# Tuning a minibinder against a zinc-ribbon-like protein

The starting design is a 64-residue minibinder with a leading loop and two helices. It sits against a conserved Pseudonocardiaceae protein that contains a Zn-ribbon-like motif and possibly binds RNA.

Target sequence: MPDPSAAARLVEAFANTVDVELGTDELAEPDDLGAWLRDQGLLGEDAPVGAADHDDALRLRDGIRERLGLHVGDEPRAGLLAAANNVLRRLPVLVVVDGDAVLAAEPGLSPVRRALAALGLAWAELVITGDATRLKRCAEHSCAWVFWDTSKNRSRRWCSMRVCGNRNKARRFAARRRSAEPES

Starting binder: NFKFNFSPLSKEEYEALEEEFKKMRKKLKEMKDAGDTKSEEYKELKKKFRHYAQKLDYYEYSLQ

Predicted complex (target, then binder):
């Protein structure tokens, strides 16, 4: 059973900064983004976070979450995917091969833009390695939590069978029971 | 932060976690029935509940 890479864990954490079921967002304001990036080790204590940086972070998150939810089968929201790619185009990275290959954010970017570039690098790594087919947004629309699919065939649809899978089973069972029971 | 935990559990750890999961489910239902779904306590418990559900599922899945 494959364990998620460091890149997969970072992207999962970023995608799960929004919680659809609870109606919360860890990145609600620019200062919240700053705090989250510092907690991930991506930003220094004194680095400012602007409104434009915040907007771009949310666009990146939304596009990643859309891509991770393609397995659900809904009509893809191409605008979200495109908006995230537009953010990535403004986050240049360098390739330096000097013993060990190094991919790093352009040093001329502000500290917060370098942190966003690190998220973009982690995301690109998932796509390149194929791990983006294991990192998934839950198929239960009221949940939409992002999880790592550990199944051999990459076939899981829900973040937890015992919670979200059971909601689906319970709804189907109740519907069959209503159809089979007298309505007196 | 309640992130994915991919560390394997022992059978004893699994059984203890399952018991805690049941208690959390009951507490969450009680808080929801009382209208207490906006408190930090409810939110943190819900996140822990989700995390435990995922750990339990991964244990059961790893046996296959």
């Amino acid at each position: 059973m494959p364990d998620p890479s460091a890149a997969a864990r970072l992207v999962e954490a970023f995608a799960n900064t929004v919680d659809v079921e609870l109606g919360t967002d860890e990145l609600a304001e620019p200062d919240d983004l700053g705090a989250w990036l510092r907690d991930q080790g991506l930003l220094g204590e004194d680095a400012p976070v602007g409104a434009a940086d915040h907007d771009d972070a949310l666009r990146l998150r939304d596009g990643i979450r859309e891509r991770l939810g393609l397995h659900v089968g809904d009509e893809p929201r191409a605008g979200l995917l495109a908006a995230a790619n537009n953010v990535l185009r403004r986050l240049p990275v360098l390739v330096v091969v000097d013993g060990d290959a190094v991919l790093a954010a352009e040093p001329g970017l502000s500290p917060v833009r370098r942190a966003l570039a690190a998220l973009g690098l982690a995301w690109a790594e998932l796509v390149i390695t194929g791990d983006a087919t294991r990192l998934k947004r839950c198929a239960e629309h009221s949940c939409a939590w992002v999880f790592w699919d550990t199944s051999k065939n990459r076939s899981r649809r829900w973040c937890s069978m015992r919670v979200c899978g059971n909601r689906n089973k319970a709804r189907r069972f109740a519907a069959r029971r209503r159809s089979a029971e007298p309505e007196s | 932060n309640f992130k994915f935990n991919f560390s394997p559990l022992s059978k004893e750890e699994y059984e203890a976690l399952e018991e805690e999961f049941k208690k959390m489910r009951k507490k969450l239902k009680e808080m929801k029935d009382a209208g207490d779904t906006k408190s930090e306590e409810y939110k943190e418990l819900k996140k822990k509940f989700r995390h435990y559900a995922q750990k339990l599922d991964y244990y059961e899945y790893s046996l296959q």

The binder's second helix makes most of the contacts, running from target Glu21 and Leu22 to the short target helix bearing Arg162 and Val163. The first helix adds Phe21, while the leading loop lays Phe4 and Phe6 against target Trp148.

Every structure and binding change here comes from a computer prediction of each variant's interface, not from measurement. Each mutant is built on, and compared with, the best design so far: the incumbent.

## p.Phe6Tyr/p.Glu18Asp

What do an added hydroxyl and a shorter acid do? Phe6, in the loop, rests on target Pro4, Trp148 and Thr150, while Glu18, in the first helix, only grazes target Arg162.

They bring a predicted gain, and this mutant becomes the incumbent. Tyr6 keeps Pro4 and Trp148 and hydrogen-bonds to target Glu12, while Asp18 forms a salt bridge with Arg162. Either polar contact could help, although binder Phe4 loses some packing.

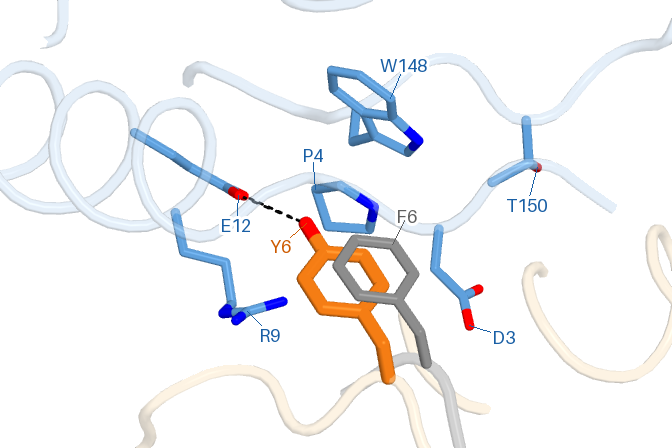
p.Phe6Tyr near target Glu12 and Trp148, with the old side chain gray, the new one orange and target residues blue. In every panel, a dashed line is a polar contact in that particular model; the text goes by what most predictions agree on, which may be fewer bonds.

## p.Ala53Tyr/p.Gln54Asn

Is there room for a ring midway along the second helix? Ala53 lies against target Arg162, and its neighbor Gln54 brushes target Trp145 and Cys159.

The predicted loss is large, and the binder cannot be placed reliably. Tyrosine may crowd a spot that alanine fits, though the shorter Asn54 could share responsibility.

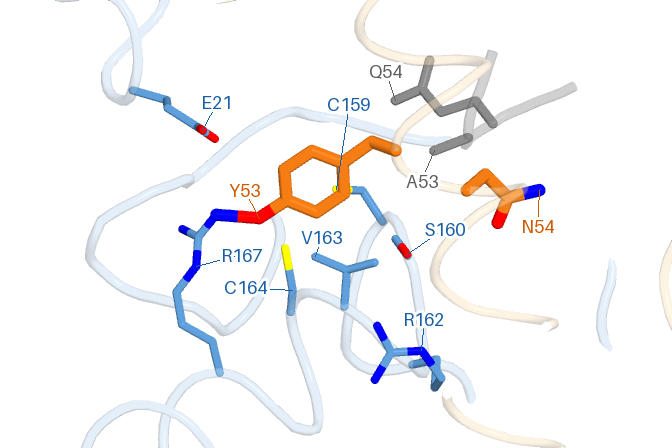
p.Ala53Tyr/p.Gln54Asn beside target Cys159, Arg162 and Val163.

## p.Phe21Trp/p.Lys46His/p.Tyr61Glu

How does the binder take changes across both helices? Phe21 touches target Arg162 and Val163. On the second helix, Lys46 pairs with target Glu21 but sits near the like-charged Arg167, and Tyr61 leans on target Ser151 and Arg156.

The trio gives a predicted gain and is carried forward. Trp21 packs against Arg162, and His46 hydrogen-bonds to Glu21 without the apparent repulsion. Glu61 gains a salt bridge to Arg156 and a hydrogen bond to target Thr150. Better charge matching is a plausible cause, but no substitution can claim the gain alone.

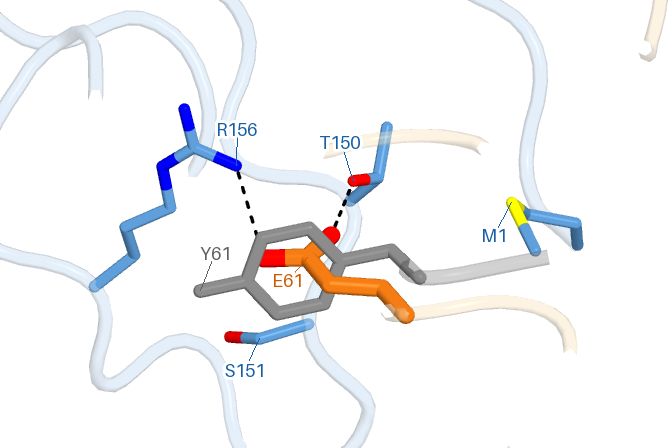
p.Tyr61Glu with target Thr150, Ser151 and Arg156.

## p.Tyr6Met/p.Lys43Arg

Can a flexible chain stand in for the loop's tyrosine? Tyr6 now contacts target Pro4, Arg9, Glu12 and Trp148. Lys43, in the second helix, lies across target Leu22 and Thr24.

This mutant shows a predicted loss. Met6 reaches only target Thr150, and Arg43 keeps only Leu22. Methionine probably covers the Pro4 and Trp148 surface less well than a flat ring.

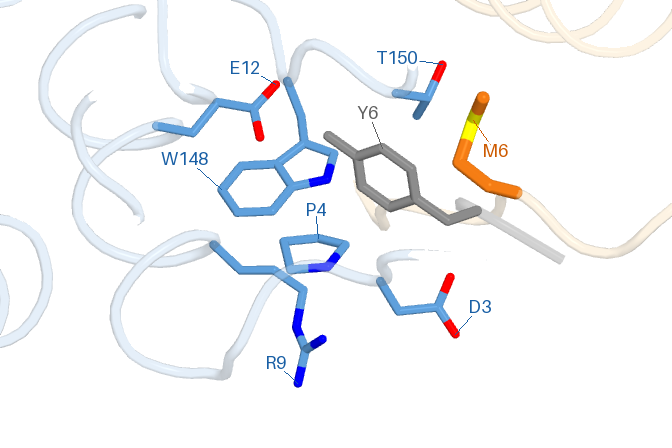
p.Tyr6Met near target Pro4, Trp148 and Thr150.

## p.Tyr6Phe/p.Glu61Tyr

What if two positions revert to their starting residues? Tyr6 hydrogen-bonds to target Glu12, and Glu61 engages target Thr150 and Arg156.

Reverting produces a predicted loss. Phe6 still packs extensively and Tyr61 rests on Arg156, but both hydrogen bonds and the salt bridge disappear. Packing alone seems an incomplete replacement at one or both sites.

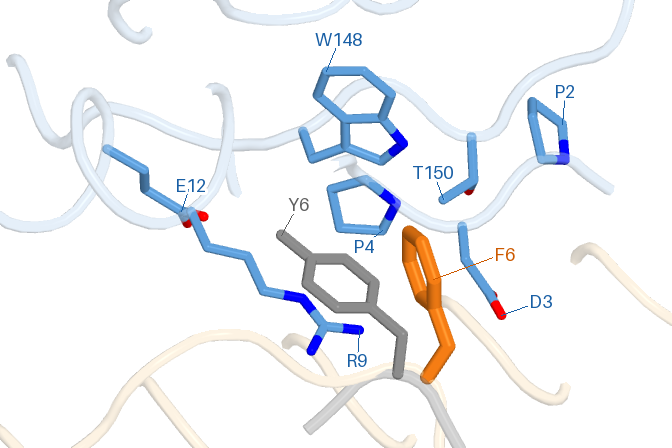
p.Tyr6Phe near target Pro4, Glu12 and Trp148.

## p.Tyr6Trp/p.Glu61Trp

Would larger rings suit those same sites? Tryptophan replaces both Tyr6, on target Pro4 and Trp148, and Glu61, the partner of target Arg156.

The answer is a predicted loss. Trp6 spreads over target Asp3, Pro4, Trp148 and Thr150, and Trp61 over Thr150, Ser151 and Arg156. The added bulk apparently cannot make up for the missing polar interactions.

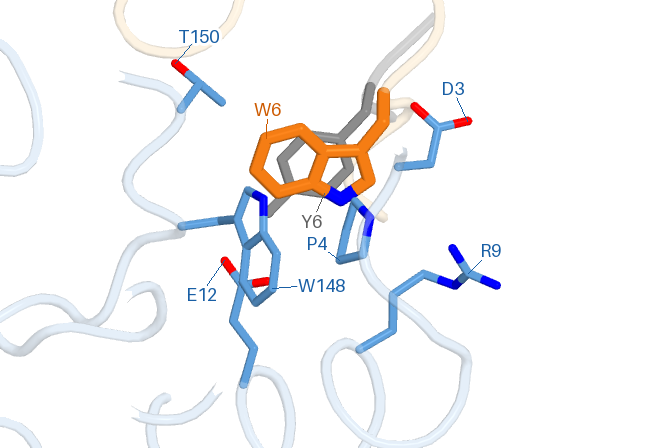
p.Tyr6Trp among target Asp3, Pro4, Trp148 and Thr150.

## p.Phe2Tyr/p.Lys43Ile

Does position 43 need its charge? Lys43 touches target Leu22 and Thr24, while Phe2, near the binder's tip, has no lasting contact.

Predicted binding is essentially unchanged, so the incumbent stays. Ile43 retains Leu22 and Tyr2 remains free, suggesting that a hydrocarbon side chain suffices at 43. The bond from binder Tyr6 to target Glu12 also disappears, at no evident cost.

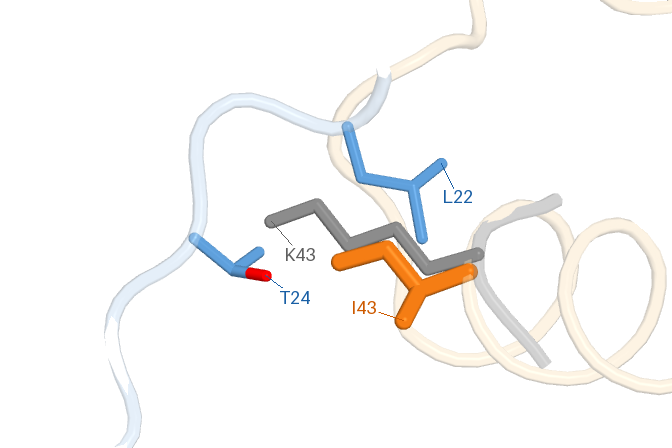
p.Lys43Ile beside target Leu22 and Thr24.

## p.Asn1Tyr/p.Tyr6Phe/p.Ala53Leu

How does leucine at 53 fare alongside two loop substitutions? Asn1 has no regular partner, Tyr6 sits on target Pro4 and Trp148, and Ala53 meets target Arg162.

A large predicted loss follows. Tyr1 finds target Ala6, but Phe6 loses steady contact. Leu53 touches target Ser160, Arg162 and Val163, while binder Asp57 loses its bonds to Ser160 and Arg162. Leucine may be wedging that polar network apart.

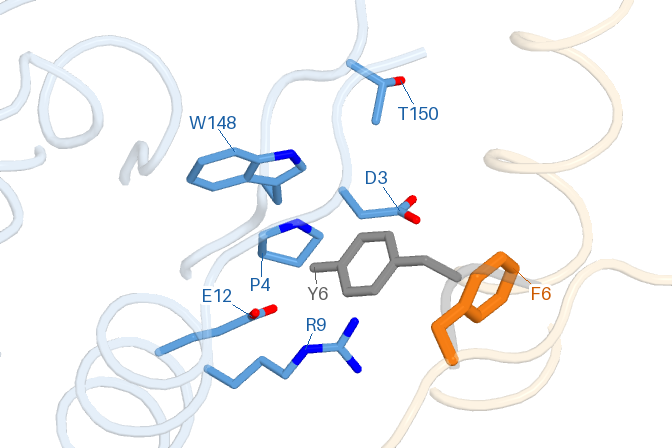
p.Tyr6Phe with target Pro4, Glu12 and Trp148.

## p.Lys47Tyr/p.Glu61Leu

Can two charges on the second helix give way to uncharged bulk? Lys47 lies on target Leu22, and Glu61 bonds to target Thr150 and Arg156.

The exchange comes out as a predicted loss. Tyr47 contacts target Trp145 instead, and Leu61 merely rests against Arg156. Leucine can neither accept a hydrogen bond nor offset a positive charge, which may explain part of the drop.

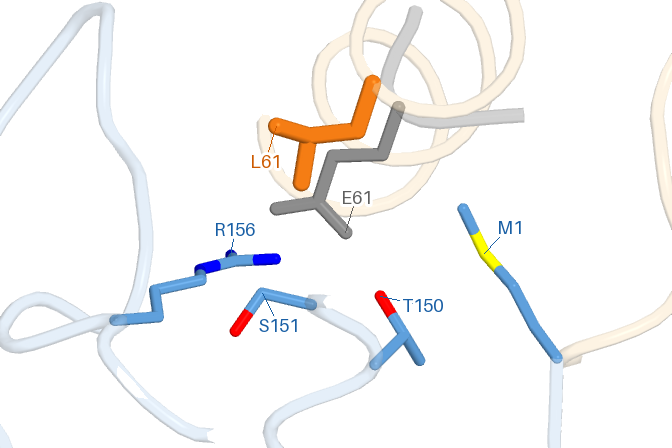
p.Glu61Leu near target Thr150 and Arg156.

## p.Ala53Gln/p.Glu61Asn

What about neutral amides in the second helix? Ala53 sits against target Arg162, and Glu61 links target Thr150 and Arg156.

Here the predicted loss is large, and the binder shifts position. Gln53 only skims target Cys159, Asn61 hardly reaches Arg156, and binder Tyr6 leaves target Pro4 and Trp148. Three different enlargements of Ala53 have now accompanied large predicted losses, suggesting a tight space, although each came with other substitutions.

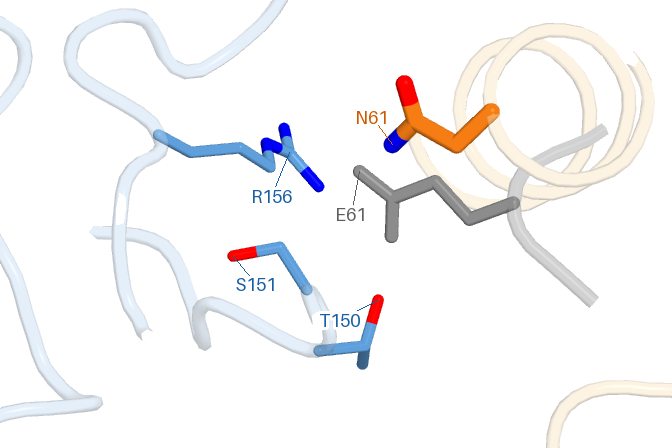
p.Glu61Asn with target Thr150, Ser151 and Arg156.

## p.Gln54Glu/p.Tyr58Asn

How do an acid and a small amide work one helical turn apart? Gln54 lightly touches target Trp145, Phe147 and Cys159, while Tyr58 covers target Met1 and Thr150.

Together they cause a large predicted loss. Asn58 hydrogen-bonds to target Arg156 but abandons the old packing, Glu54 just grazes Cys159, and binder Tyr6 comes off target Trp148. Lost nonpolar cover may be responsible, as may a charge placed near aromatic rings.

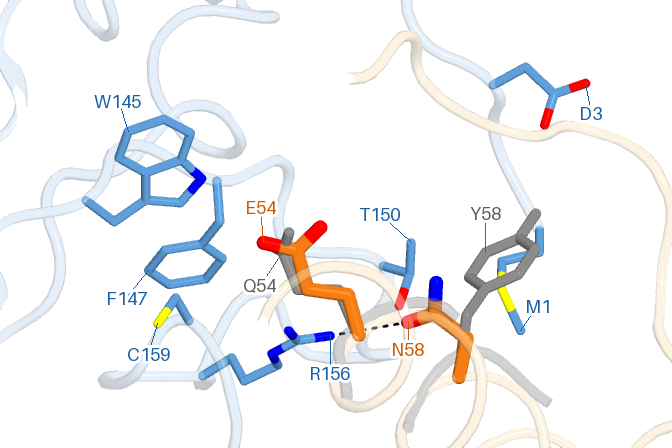
p.Gln54Glu/p.Tyr58Asn among target Trp145, Thr150, Arg156 and Cys159.

## p.Phe2Ser/p.Lys43Ile

Does the ring at position 2 matter? Phe2 has no consistent target contact, and Lys43 lies over target Leu22 and Thr24.

The prediction stays about level, and neither substitution is kept. Ser2 finds no partner, and Ile43 again holds Leu22. Both positions appear forgiving.

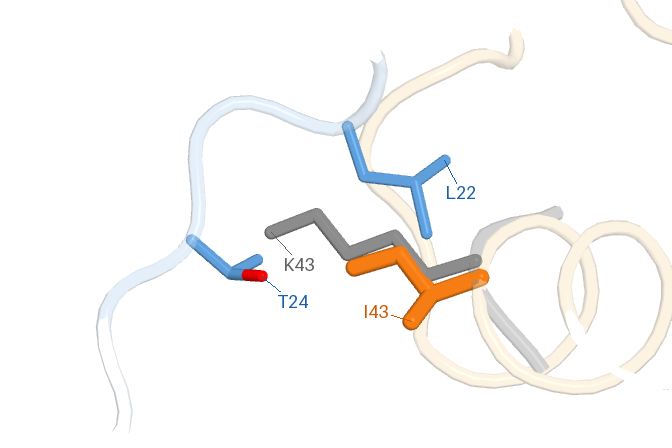
p.Lys43Ile next to target Leu22 and Thr24.

## p.Phe4Leu/p.Tyr42Phe

What happens when two aromatic residues are trimmed? Phe4, in the loop, makes a backbone hydrogen bond with target Arg9, and Tyr42, in the second helix, rests on target Leu22.

Trimming leads to a predicted loss. Phe42 keeps Leu22, while Leu4 lacks the Arg9 bond and only brushes target Glu12 and Trp148. The loop may sit differently, but the contacts offer no firm explanation.

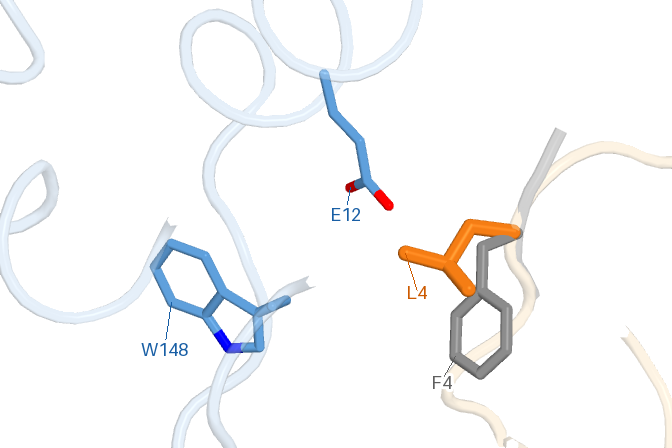
p.Phe4Leu near target Glu12 and Trp148.

## p.Tyr58Met/p.Gln64Asp

Could methionine at 58 work with an acidic final residue? Tyr58 contacts target Met1 and Thr150, and Gln64 just reaches target Lys152.

The pair registers a predicted loss. Met58 keeps only Thr150, Asp64 has no steady partner, and binder Glu61 loses its hydrogen bond to Thr150. That disturbance might account for the result.

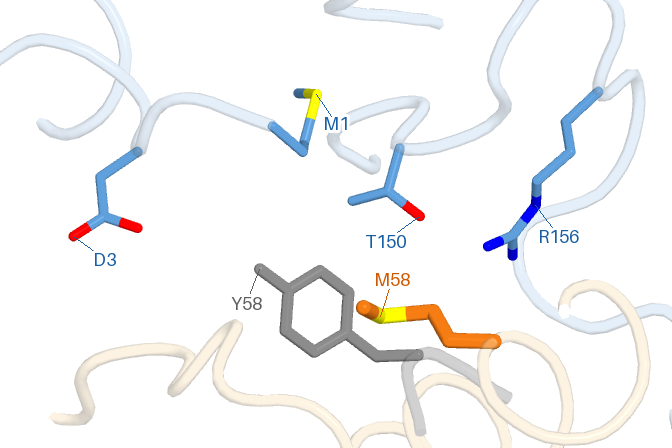
p.Tyr58Met with target Met1 and Thr150.

## p.Phe2Tyr/p.Tyr58Leu

Must position 58 be aromatic? Tyr58 lies against target Met1 and Thr150, while Phe2 is unengaged.

There is no clear predicted gain or loss, and the incumbent remains. Leu58 preserves both contacts, and Tyr2 touches target Ala13. A branched nonpolar side chain seems able to do the ring's job here.

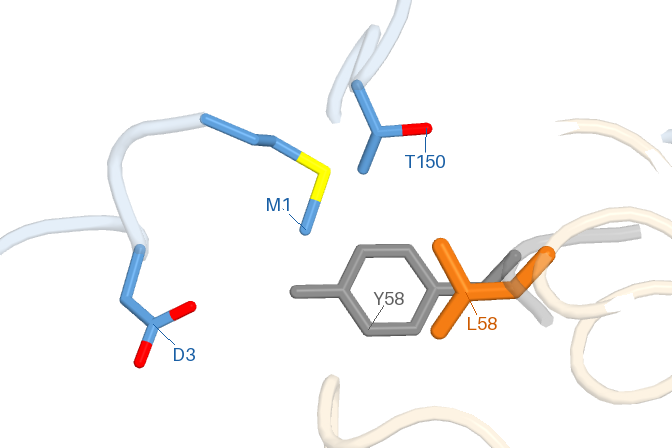
p.Tyr58Leu beside target Met1 and Thr150.

## p.Phe2Val/p.Lys3Glu/p.Asp57Leu

Can leucine replace a similarly shaped acid? Asp57, in the second helix, forms salt bridges with target Arg156 and Arg162 and hydrogen bonds with Ser160 and the Met161 backbone. The loop's Phe2 and Lys3 make no stable contacts.

This combination suffers a large predicted loss, leaving no dependable binding position. Leucine can make none of those bonds, so it is the likeliest cause, though the loop substitutions cannot be excluded.

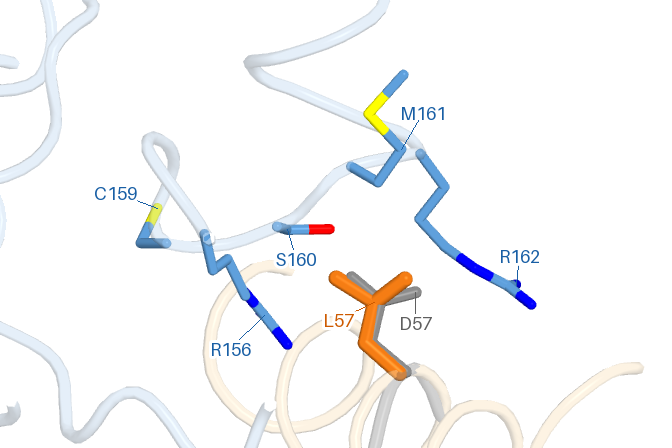
p.Asp57Leu, laid onto the earlier design's pose, with target Arg156, Ser160, Met161 and Arg162.

## p.Phe4Met/p.Tyr58Leu

How does leucine at 58 combine with methionine in the loop? Phe4 has its backbone hydrogen bond to target Arg9, and Tyr58 covers target Met1 and Thr150.

The result is a predicted gain and a new incumbent. Met4 only grazes Arg9, and Leu58 holds Thr150. Elsewhere, binder Tyr14 gains a hydrogen bond to target Arg162, while Tyr6 loses its bond to target Glu12. Leu58 made little difference alongside Tyr2, so Met4 or the pairing may matter, but the local contacts do not show why.

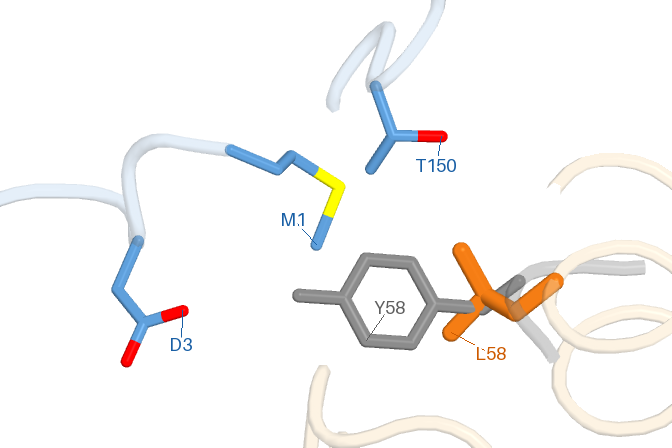
p.Tyr58Leu near target Met1, Asp3 and Thr150.

## The resulting design

That mutant is the overall best, carrying p.Phe4Met/p.Phe6Tyr/p.Glu18Asp/p.Phe21Trp/p.Lys46His/p.Tyr58Leu/p.Tyr61Glu. It shows a large predicted gain over the start, with a confidently modelled interface.

Final binder: NFKMNYSPLSKEEYEALDEEWKKMRKKLKEMKDAGDTKSEEYKELHKKFRHYAQKLDLYEESLQ

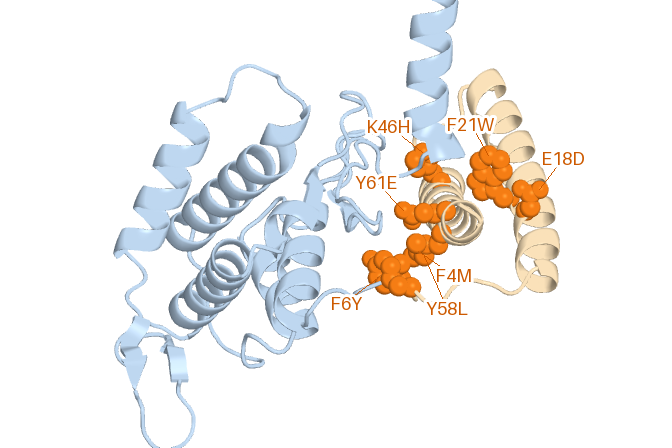
The final complex, with the target pale blue, the binder pale orange and side chains that differ from the start as orange spheres.

## What this target wants

The predictions favor a binder that surrounds target Arg162. Binder Asp18, Asp57 and Glu60 supply salt bridges, Tyr14 adds a hydrogen bond, and Trp21, Ala53 and Leu56 pack against it. Asp57 looks central because it also engages target Arg156, Ser160 and Met161. Close by, the favored residues are a small alanine at 53, glutamine at 54 to hydrogen-bond with the target's Cys159 backbone, and glutamate at 61, which ends up bonded to target Thr150 and Ser151.

Around that center, the predictions favor tyrosine at 6 on target Pro4 and Trp148, though its bond to Glu12 appears dispensable. Leucine or tyrosine at 58 covers target Thr150, and methionine at 4 works alongside the leucine. Further along, binder Tyr42, His46 and Lys47 lie on target Leu22, with His46 bonding to target Glu21 and Arg50 pairing with target Asp19. Positions 2 and 43 allow some latitude.

The substitutions to avoid, bearing in mind that all were tried in combination, are those that enlarge Ala53, remove the acid at 57 or 61, alter Gln54, take the ring from position 6, or put a small polar residue at 58.